# Reshaping a minibinder against a DUF4304 protein

The starting design is a helical minibinder of 64 residues, set against a DUF4304 domain-containing protein from Bacteroidota, or possibly one domain of it.

Target sequence: MEKKELVSILNEVLAPIGFKKKGDYWVINGDEITKMINLQKSQFANSFYINYGYILKSVPLNGLMMHVFKGVGSTDKIEQQRITRLLDLSNNIPKEERANELKKLLYERLITNIQEVSTEEDVLNQLKKRPHLNDIPLVIKKYFNLLE

Starting binder: QEISDEEIFRRLERGVNFPPKAFKNKEAAEKAFKKGLEIYGIESEELKKKMRKVFDEFLEKLYS

Here is the predicted structure of the unmutated complex.
């Protein structure tokens, strides 16, 4: 499978729910936040990561692409291996099987999460579920009063 | 709330919040490391040392 085929799978899932493709990103601009999805190539292999996240419109980005992001993944070792395998284009998974499994993964791990977030409060509630905030910019921690 | 070396490495590999040429050479990479400490408010010297170690390992792999 080539990168362009992976992009096509993402388009099939994201376009119907209102995302617009802008280069290597898919975006929805809302009232309080922008939602973003990014397909990122690994720097070490012919494999990819799917990231999604949010921009708070009232907070400067200051060189960041998005304020809050999360990778499509799992804390379950077996499920994480499956996700990694589906996004590794160097293996021999049949194209139709990979496409079907990726669409299911995107719905289960990405779409259900990102569709629940529309406001700054929704973003804050998601941050409160994280085991740590070490990957959250200082400007966001200050904005939400999350400094310790 | 300590993060593991593996988690730090995964964040570097994902690179979502780095400019396209952040790792083009060691000088650019050093600037990116220091900027990252500022953006995320990393002040603990122990955490900086841990992040430095993982960052150097990442760059060694990247440039190999």
């Amino acid at each position: 499978m080539e990168k362009k085929e992976l992009v096509s799978i993402l388009n099939e899932v994201l376009a119907p729910i209102g995302f617009k493709k802008k280069g290597d990103y898919w975006v929805i601009n809302g009232d309080e936040i922008t939602k973003m999805i990014n397909l990122q190539k690994s720097q070490f292999a012919n494999s990819f990561y799917i990231n999604y996240g949010y921009i708070l419109k009232s907070v400067p980005l200051n060189g960041l692409m998005m304020h809050v992001f999360k990778g499509v993944g799992s804390t379950d070792k077996i499920e994480q291996q499956r996700i990694t395998r589906l996004l590794d284009l160097s293996n021999n998974i049949p194209k139709e099987e990979r496409a079907n499994e990726l669409k299911k993964l995107l719905y289960e791990r990405l779409i259900t999460n990102i569709q629940e977030v529309s406001t700054e409060e929704d973003v804050l509630n998601q941050l409160k579920k994280r085991p740590h905030l070490n990957d959250i910019p200082l400007v966001i921690k200050k904005y939400f009063n999350l400094l310790e | 709330q300590e993060i593991s070396d593996e988690e730090i490495f995964r964040r570097l590999e994902r690179g979502v919040n780095f400019p396209p040429k952040a790792f083009k050479n060691k000088e650019a990479a050093e600037k990116a490391f220091k900027k990252g400490l500022e953006i995320y408010g990393i002040e603990s010297e122990e955490l900086k040392k841990k992040m430095r170690k993982v960052f150097d390992e990442f760059l060694e792999k990247l440039y190999s």

Binder helix 1 lies across the target's strands, with Glu13 hydrogen-bonded to target Ser42 and Tyr49. Binder Phe9, Phe58, Lys61 and Leu62 gather around target Phe44, while Ile39 and Tyr40 of helix 3 meet the target stretch from Asp135 to Leu138.

All structures and changes in binding described here are a model's predictions, not observations. Each trial modifies the incumbent, the best design so far. Residues belong to the binder unless marked as the target's.

## Trial 1: Q1M/F23H/Y40R

Q1M/F23H/Y40R is far inferior by the score. The variant cannot be placed reliably, so its contacts are unknown. Gln1 and Phe23 only graze the target, whereas Tyr40 rests on target Asp135, Ile136 and Pro137, making the lost tyrosine ring the leading suspect.

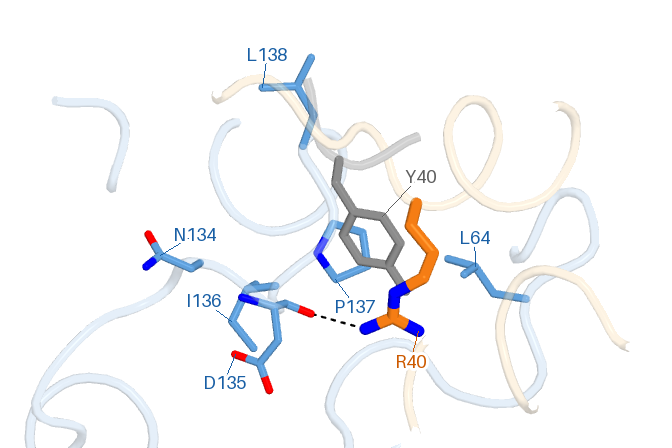
Y40R near target Asp135, Ile136 and Pro137, with the old side chain gray, the new one orange and target residues blue. Throughout, dashed lines are the polar contacts of just the one model drawn; some don't hold up in repeat predictions, and the text doesn't count them.

## Trial 2: Q1N/E2S/F18Q

Predicted affinity is higher with Q1N/E2S/F18Q. Ser2 makes a backbone hydrogen bond to target His132 that Glu2 lacked, while Asn1 and Gln18 touch only lightly. The binder shifts, bringing Arg10 onto target Tyr49 and taking Asn17 off target Leu64 and Met65, so the gain may lie in the new seating. All three substitutions carry forward.

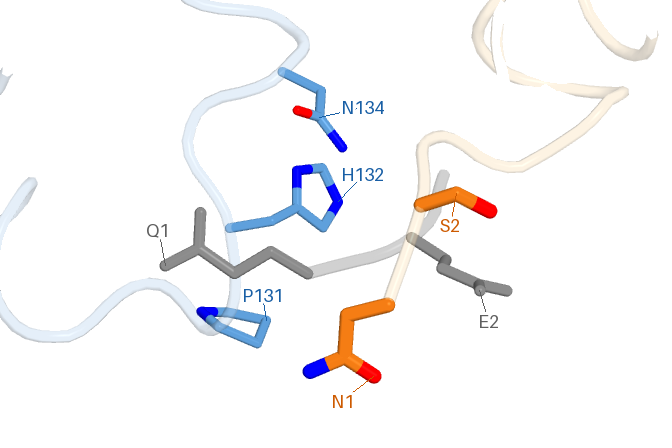
Q1N and E2S near target Pro131, His132 and Asn134, with the old binder superposed on the new pose.

## Trial 3: E13K/Y40N/L62M

E13K/Y40N/L62M is predicted to be very harmful, and leaves the pose uncertain. Lysine cannot accept hydrogen bonds from target Ser42 and Tyr49 as Glu13 can, and asparagine offers much less packing surface than Tyr40. Either could be responsible; Leu62, in loose contact with target Phe44, seems less likely.

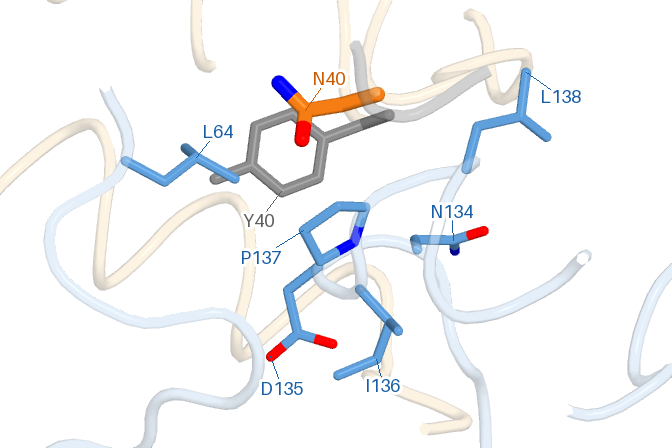
Y40N, overlaid on the earlier pose, beside target Asp135, Ile136 and Pro137.

## Trial 4: N1G/I3V/L47A

With N1G/I3V/L47A, predicted affinity is much lower. No dependable pose emerges. In the incumbent, Ile3 and Leu47 both lean on target Asn134, and Ile3 also on target Asp135. Shortening both may leave this loop poorly supported.

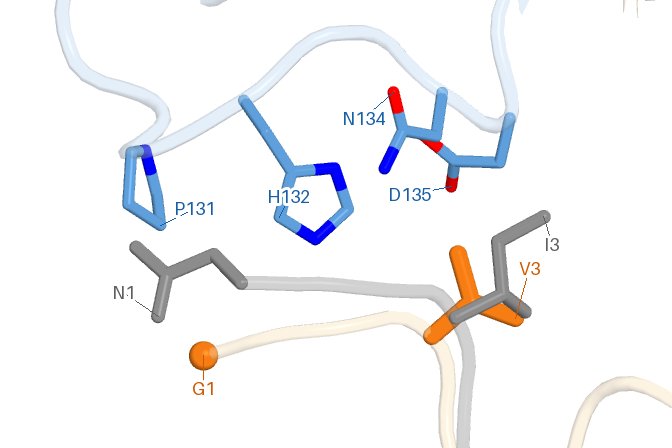
I3V and N1G near target His132, Asn134 and Asp135.

## Trial 5: R11M/E38N/Y40N

The score puts R11M/E38N/Y40N far below the incumbent. Methionine cannot keep Arg11's salt bridge to target Asp135, and Glu38 has little contact to lose. With the binding mode unresolved, the cause is open, though Tyr40 is again missing.

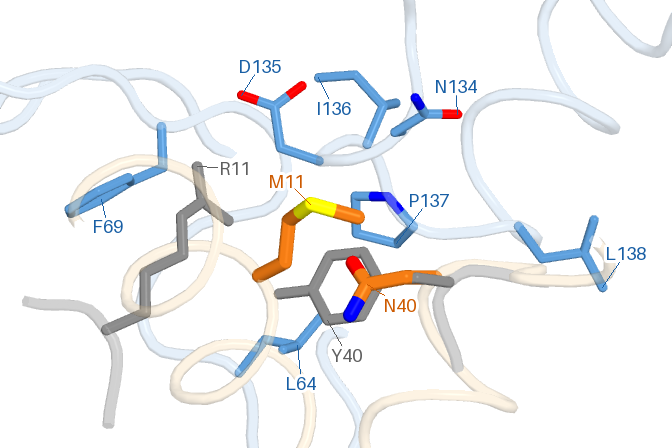
Y40N and R11M, overlaid on the earlier pose, near target Phe69, Asp135 and Pro137.

## Trial 6: S2N/R14N/I39L

S2N/R14N/I39L is inferior by the score. Arg14 lies against target Gln40, Met65 and Phe69, whereas the short Asn14 only brushes this surface. Asn2 loses the backbone bond to target His132, and Leu39 keeps Ile39's contacts. That points to positions 14 and 2, without separating them.

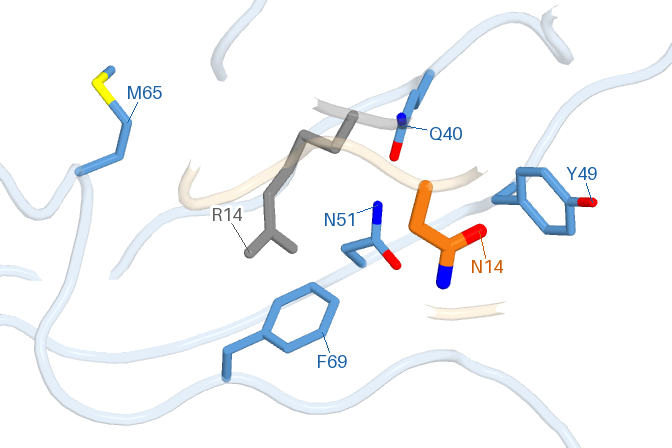
R14N among target Gln40, Met65 and Phe69.

## Trial 7: L47V

L47V alone is predicted to be helpful. Valine, in helix 4, sits against target Asn134 as leucine does, while Arg11 loses packing on target Asp135 and Ile39 on target Leu64. These contacts do not explain the gain. Val47 joins the incumbent.

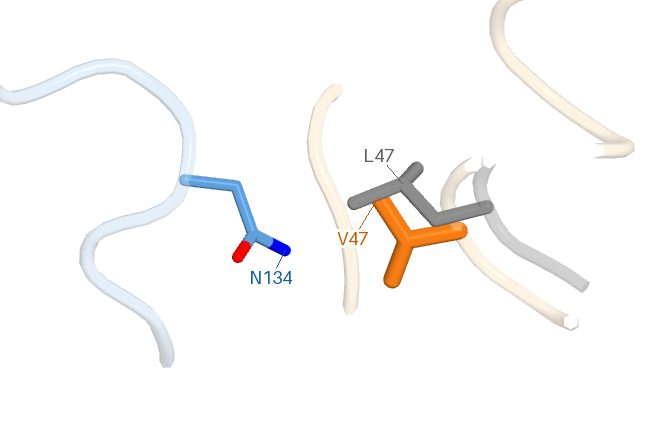
L47V beside target Asn134.

## Trial 8: R11M/R14M/N17D

Predicted affinity is far lower for R11M/R14M/N17D. Met11 touches target Asp135 without the salt bridge. Met14 retains target Met65 and Phe69 but loses Arg14's contacts with target Tyr25 and Gln40. Asp17 forms a backbone bond with target Gly63, suggesting that helix 1 sits differently. No single substitution can be blamed.

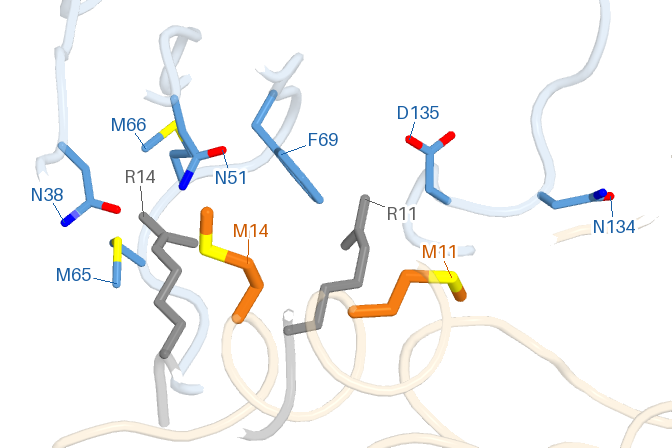
R14M and R11M near target Met65, Phe69 and Asp135, with the old binder superposed on the new pose.

## Trial 9: S2D/I3F/I39E

S2D/I3F/I39E proves far inferior by the score, with no trustworthy placement. In the incumbent, Ile3 and Ile39 bond through their backbones to target His132 and Leu138, respectively. Added bulk at position 3, or a charge near that leucine, could disturb those approaches.

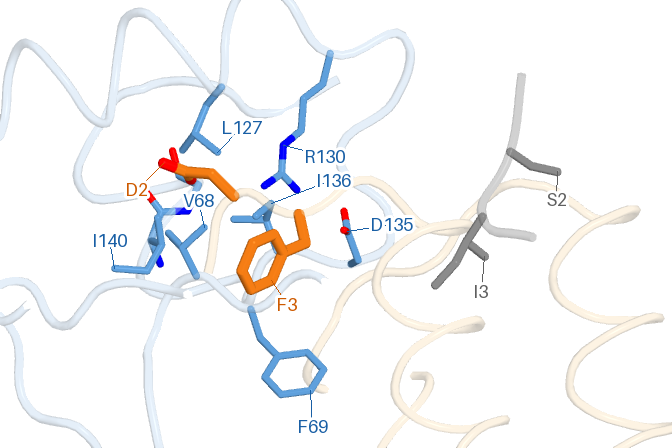
I3F and S2D, overlaid on the earlier pose, near target Arg130, Asp135 and Ile136.

## Trial 10: R14F/L62F

The prediction for R14F/L62F is a large loss of affinity. Phenylalanine cannot reproduce Arg14's hydrogen bond to target Tyr25, and it enlarges position 62 next to target Phe44. Without a credible pose, neither change explains the result.

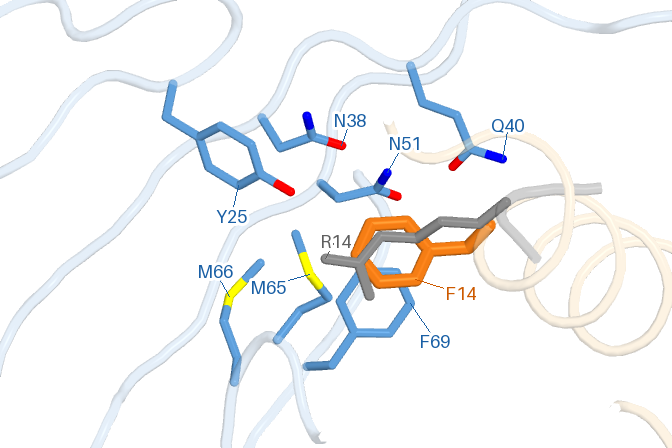
R14F near target Tyr25, Gln40 and Phe69.

## Trial 11: S4T/R11M/R14F

S4T/R11M/R14F is superior by the score. Phe14 settles against target Gln40 and Phe69, and Met11 against target Asp135, so the arginines' polar bonds are dispensable here. Thr4 makes no lasting contact, but nearby Ile3 now engages target Asn134 and Glu7 bonds to target His132. R11M and R14F each appeared in poorer variants, so context evidently matters. The set becomes the incumbent.

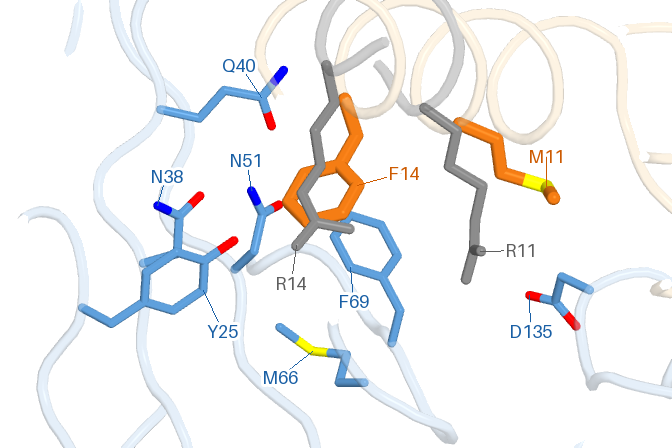
R14F and R11M near target Gln40, Phe69 and Asp135.

## Trial 12: E7S/E13V/I42L

E7S/E13V/I42L is predicted to be strongly harmful. Ser7 loses the bond to target His132, Val13 gives up Glu13's whole network around target Ser42 and Tyr49, and the binder shifts. Leu42 still meets target Asn134. The missing carboxylates, especially at position 13, are the likeliest cause.

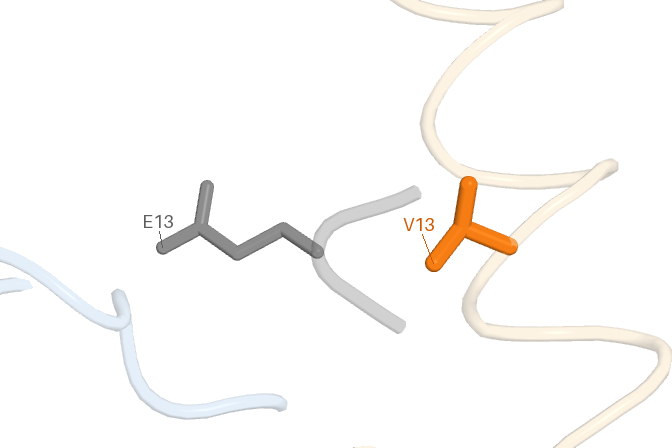
E13V, with the old binder superposed on the new pose and no target residue near enough to draw.

## Trial 13: N17Y/K61Q

N17Y/K61Q leaves predicted affinity much lower. Gln61 lies on target Phe44 as Lys61 does. Asn17, however, bonds to the backbone of target Lys41, while Tyr17 finds no stable partner, so the ring may fit poorly here.

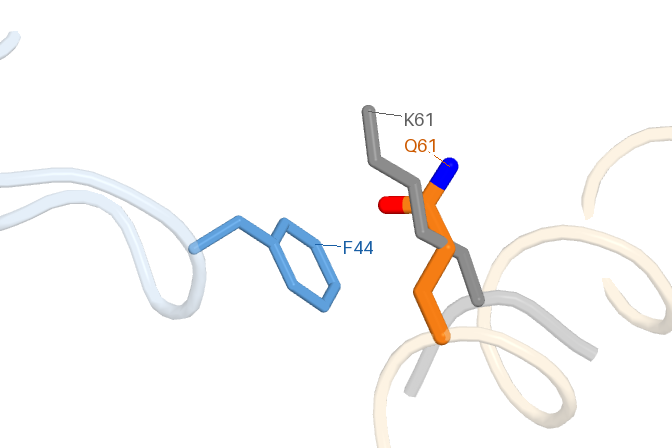
K61Q beside target Phe44.

## Trial 14: P19N/L62F

By the score, P19N/L62F is superior. Phe62 contacts target Phe44 where Leu62 met target Gln43, plausibly a favorable aromatic pairing. Residue 19 stays clear of the target, but removing proline could relax the loop after helix 1. Arg10 also gains bonds to the backbone of target Ile50 and Val72. Credit cannot be divided, and both substitutions are kept.

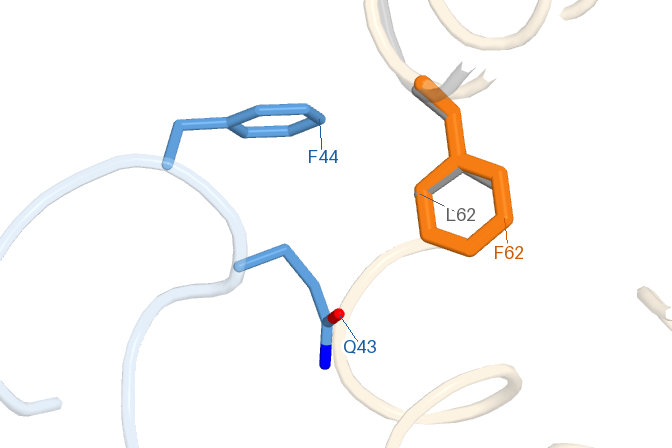
L62F beside target Gln43 and Phe44.

## Trial 15: E38Y/Y40D/I42A

Considerable harm is predicted from E38Y/Y40D/I42A. Asp40 reaches target Leu138 but abandons Tyr40's packing on target Asp135, Ile136 and Pro137. Ala42 nearly loses target Asn134, and Tyr38 only skims target Leu64. A new salt bridge from Glu43 to target Lys141 apparently cannot replace that packing.

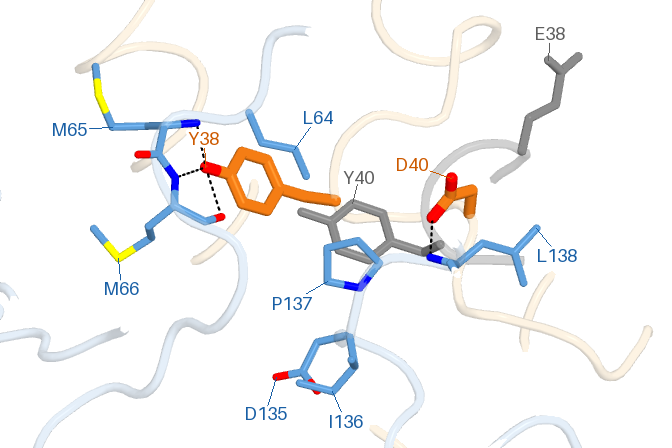
Y40D and E38Y near target Leu64, Pro137 and Leu138.

## Trial 16: N1M/F9M/E13D

N1M/F9M/E13D is predicted to be roughly neutral. Met1 keeps Asn1's contact with target Pro131, while Met9 loosens Phe9's hold on target Phe44. Asp13 trades bonds to target Ser42 and Tyr49 for one to target Gln40 and keeps the bond to target Gln43's backbone, suggesting that a shorter carboxylate can serve. The incumbent stays.

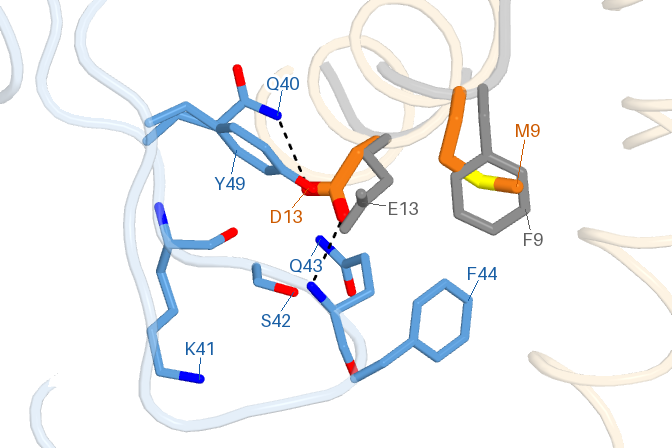
E13D and F9M near target Gln40, Gln43, Phe44 and Tyr49.

## Trial 17: N1I/F14V/I39W

Predicted affinity is lower with N1I/F14V/I39W. Ile1 still meets target Pro131, and Trp39 keeps Ile39's contacts while adding target Asn62. Val14 retains target Phe69 but loses target Gln40, so reduced coverage at position 14 may be the cost.

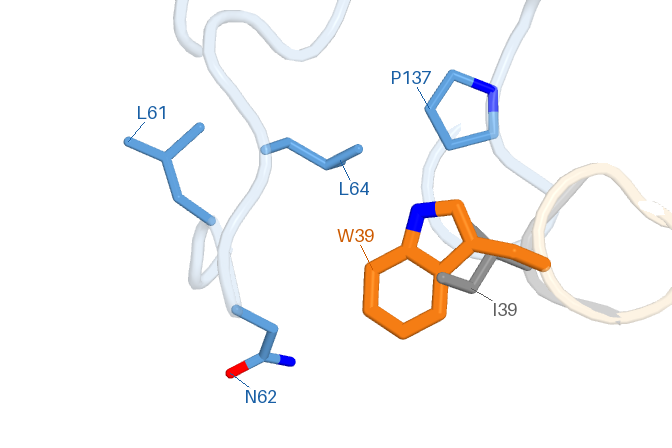
I39W near target Asn62, Leu64 and Pro137.

## The resulting design

The best design comes from trial 14 and carries Q1N/E2S/S4T/R11M/R14F/F18Q/P19N/L47V/L62F. It is far superior to the start by the score, with a confidently modelled interface.

Final binder: NSITDEEIFRMLEFGVNQNPKAFKNKEAAEKAFKKGLEIYGIESEEVKKKMRKVFDEFLEKFYS

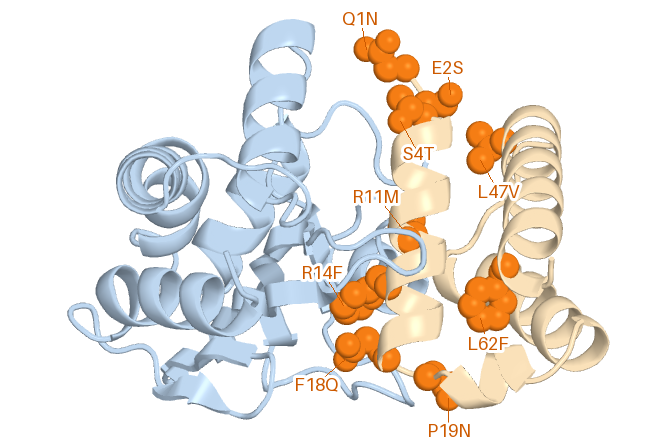
The final complex, with the target pale blue, the binder pale orange and side chains that differ from the start as orange spheres.

## What this target wants

On helix 1, the predictions favor a carboxylate at position 13 near target Ser42, Gln43 and Tyr49, and a large residue, here phenylalanine, at 14 across target Gln40 and Phe69. Arg10 bonds to target Ile50, Asn51 and Val72, and Gln18 to target Tyr25. Position 11 need not be charged.

On one flank, Phe9, Phe58 and Phe62 surround target Phe44. On the other, Tyr40 covers target Asp135 to Pro137, Ile39 pairs its backbone with target Leu138, and the aliphatic Ile3, Ile42 and Val47 enclose target Asn134.

The predictions argue against replacing Tyr40, Ile3, Ile39 or Asn17, removing the acid at 13, or shrinking position 14. Only L47V was tested alone, however, and R11M, R14F and L62F each appear in both gains and losses, so these preferences depend on the surrounding sequence.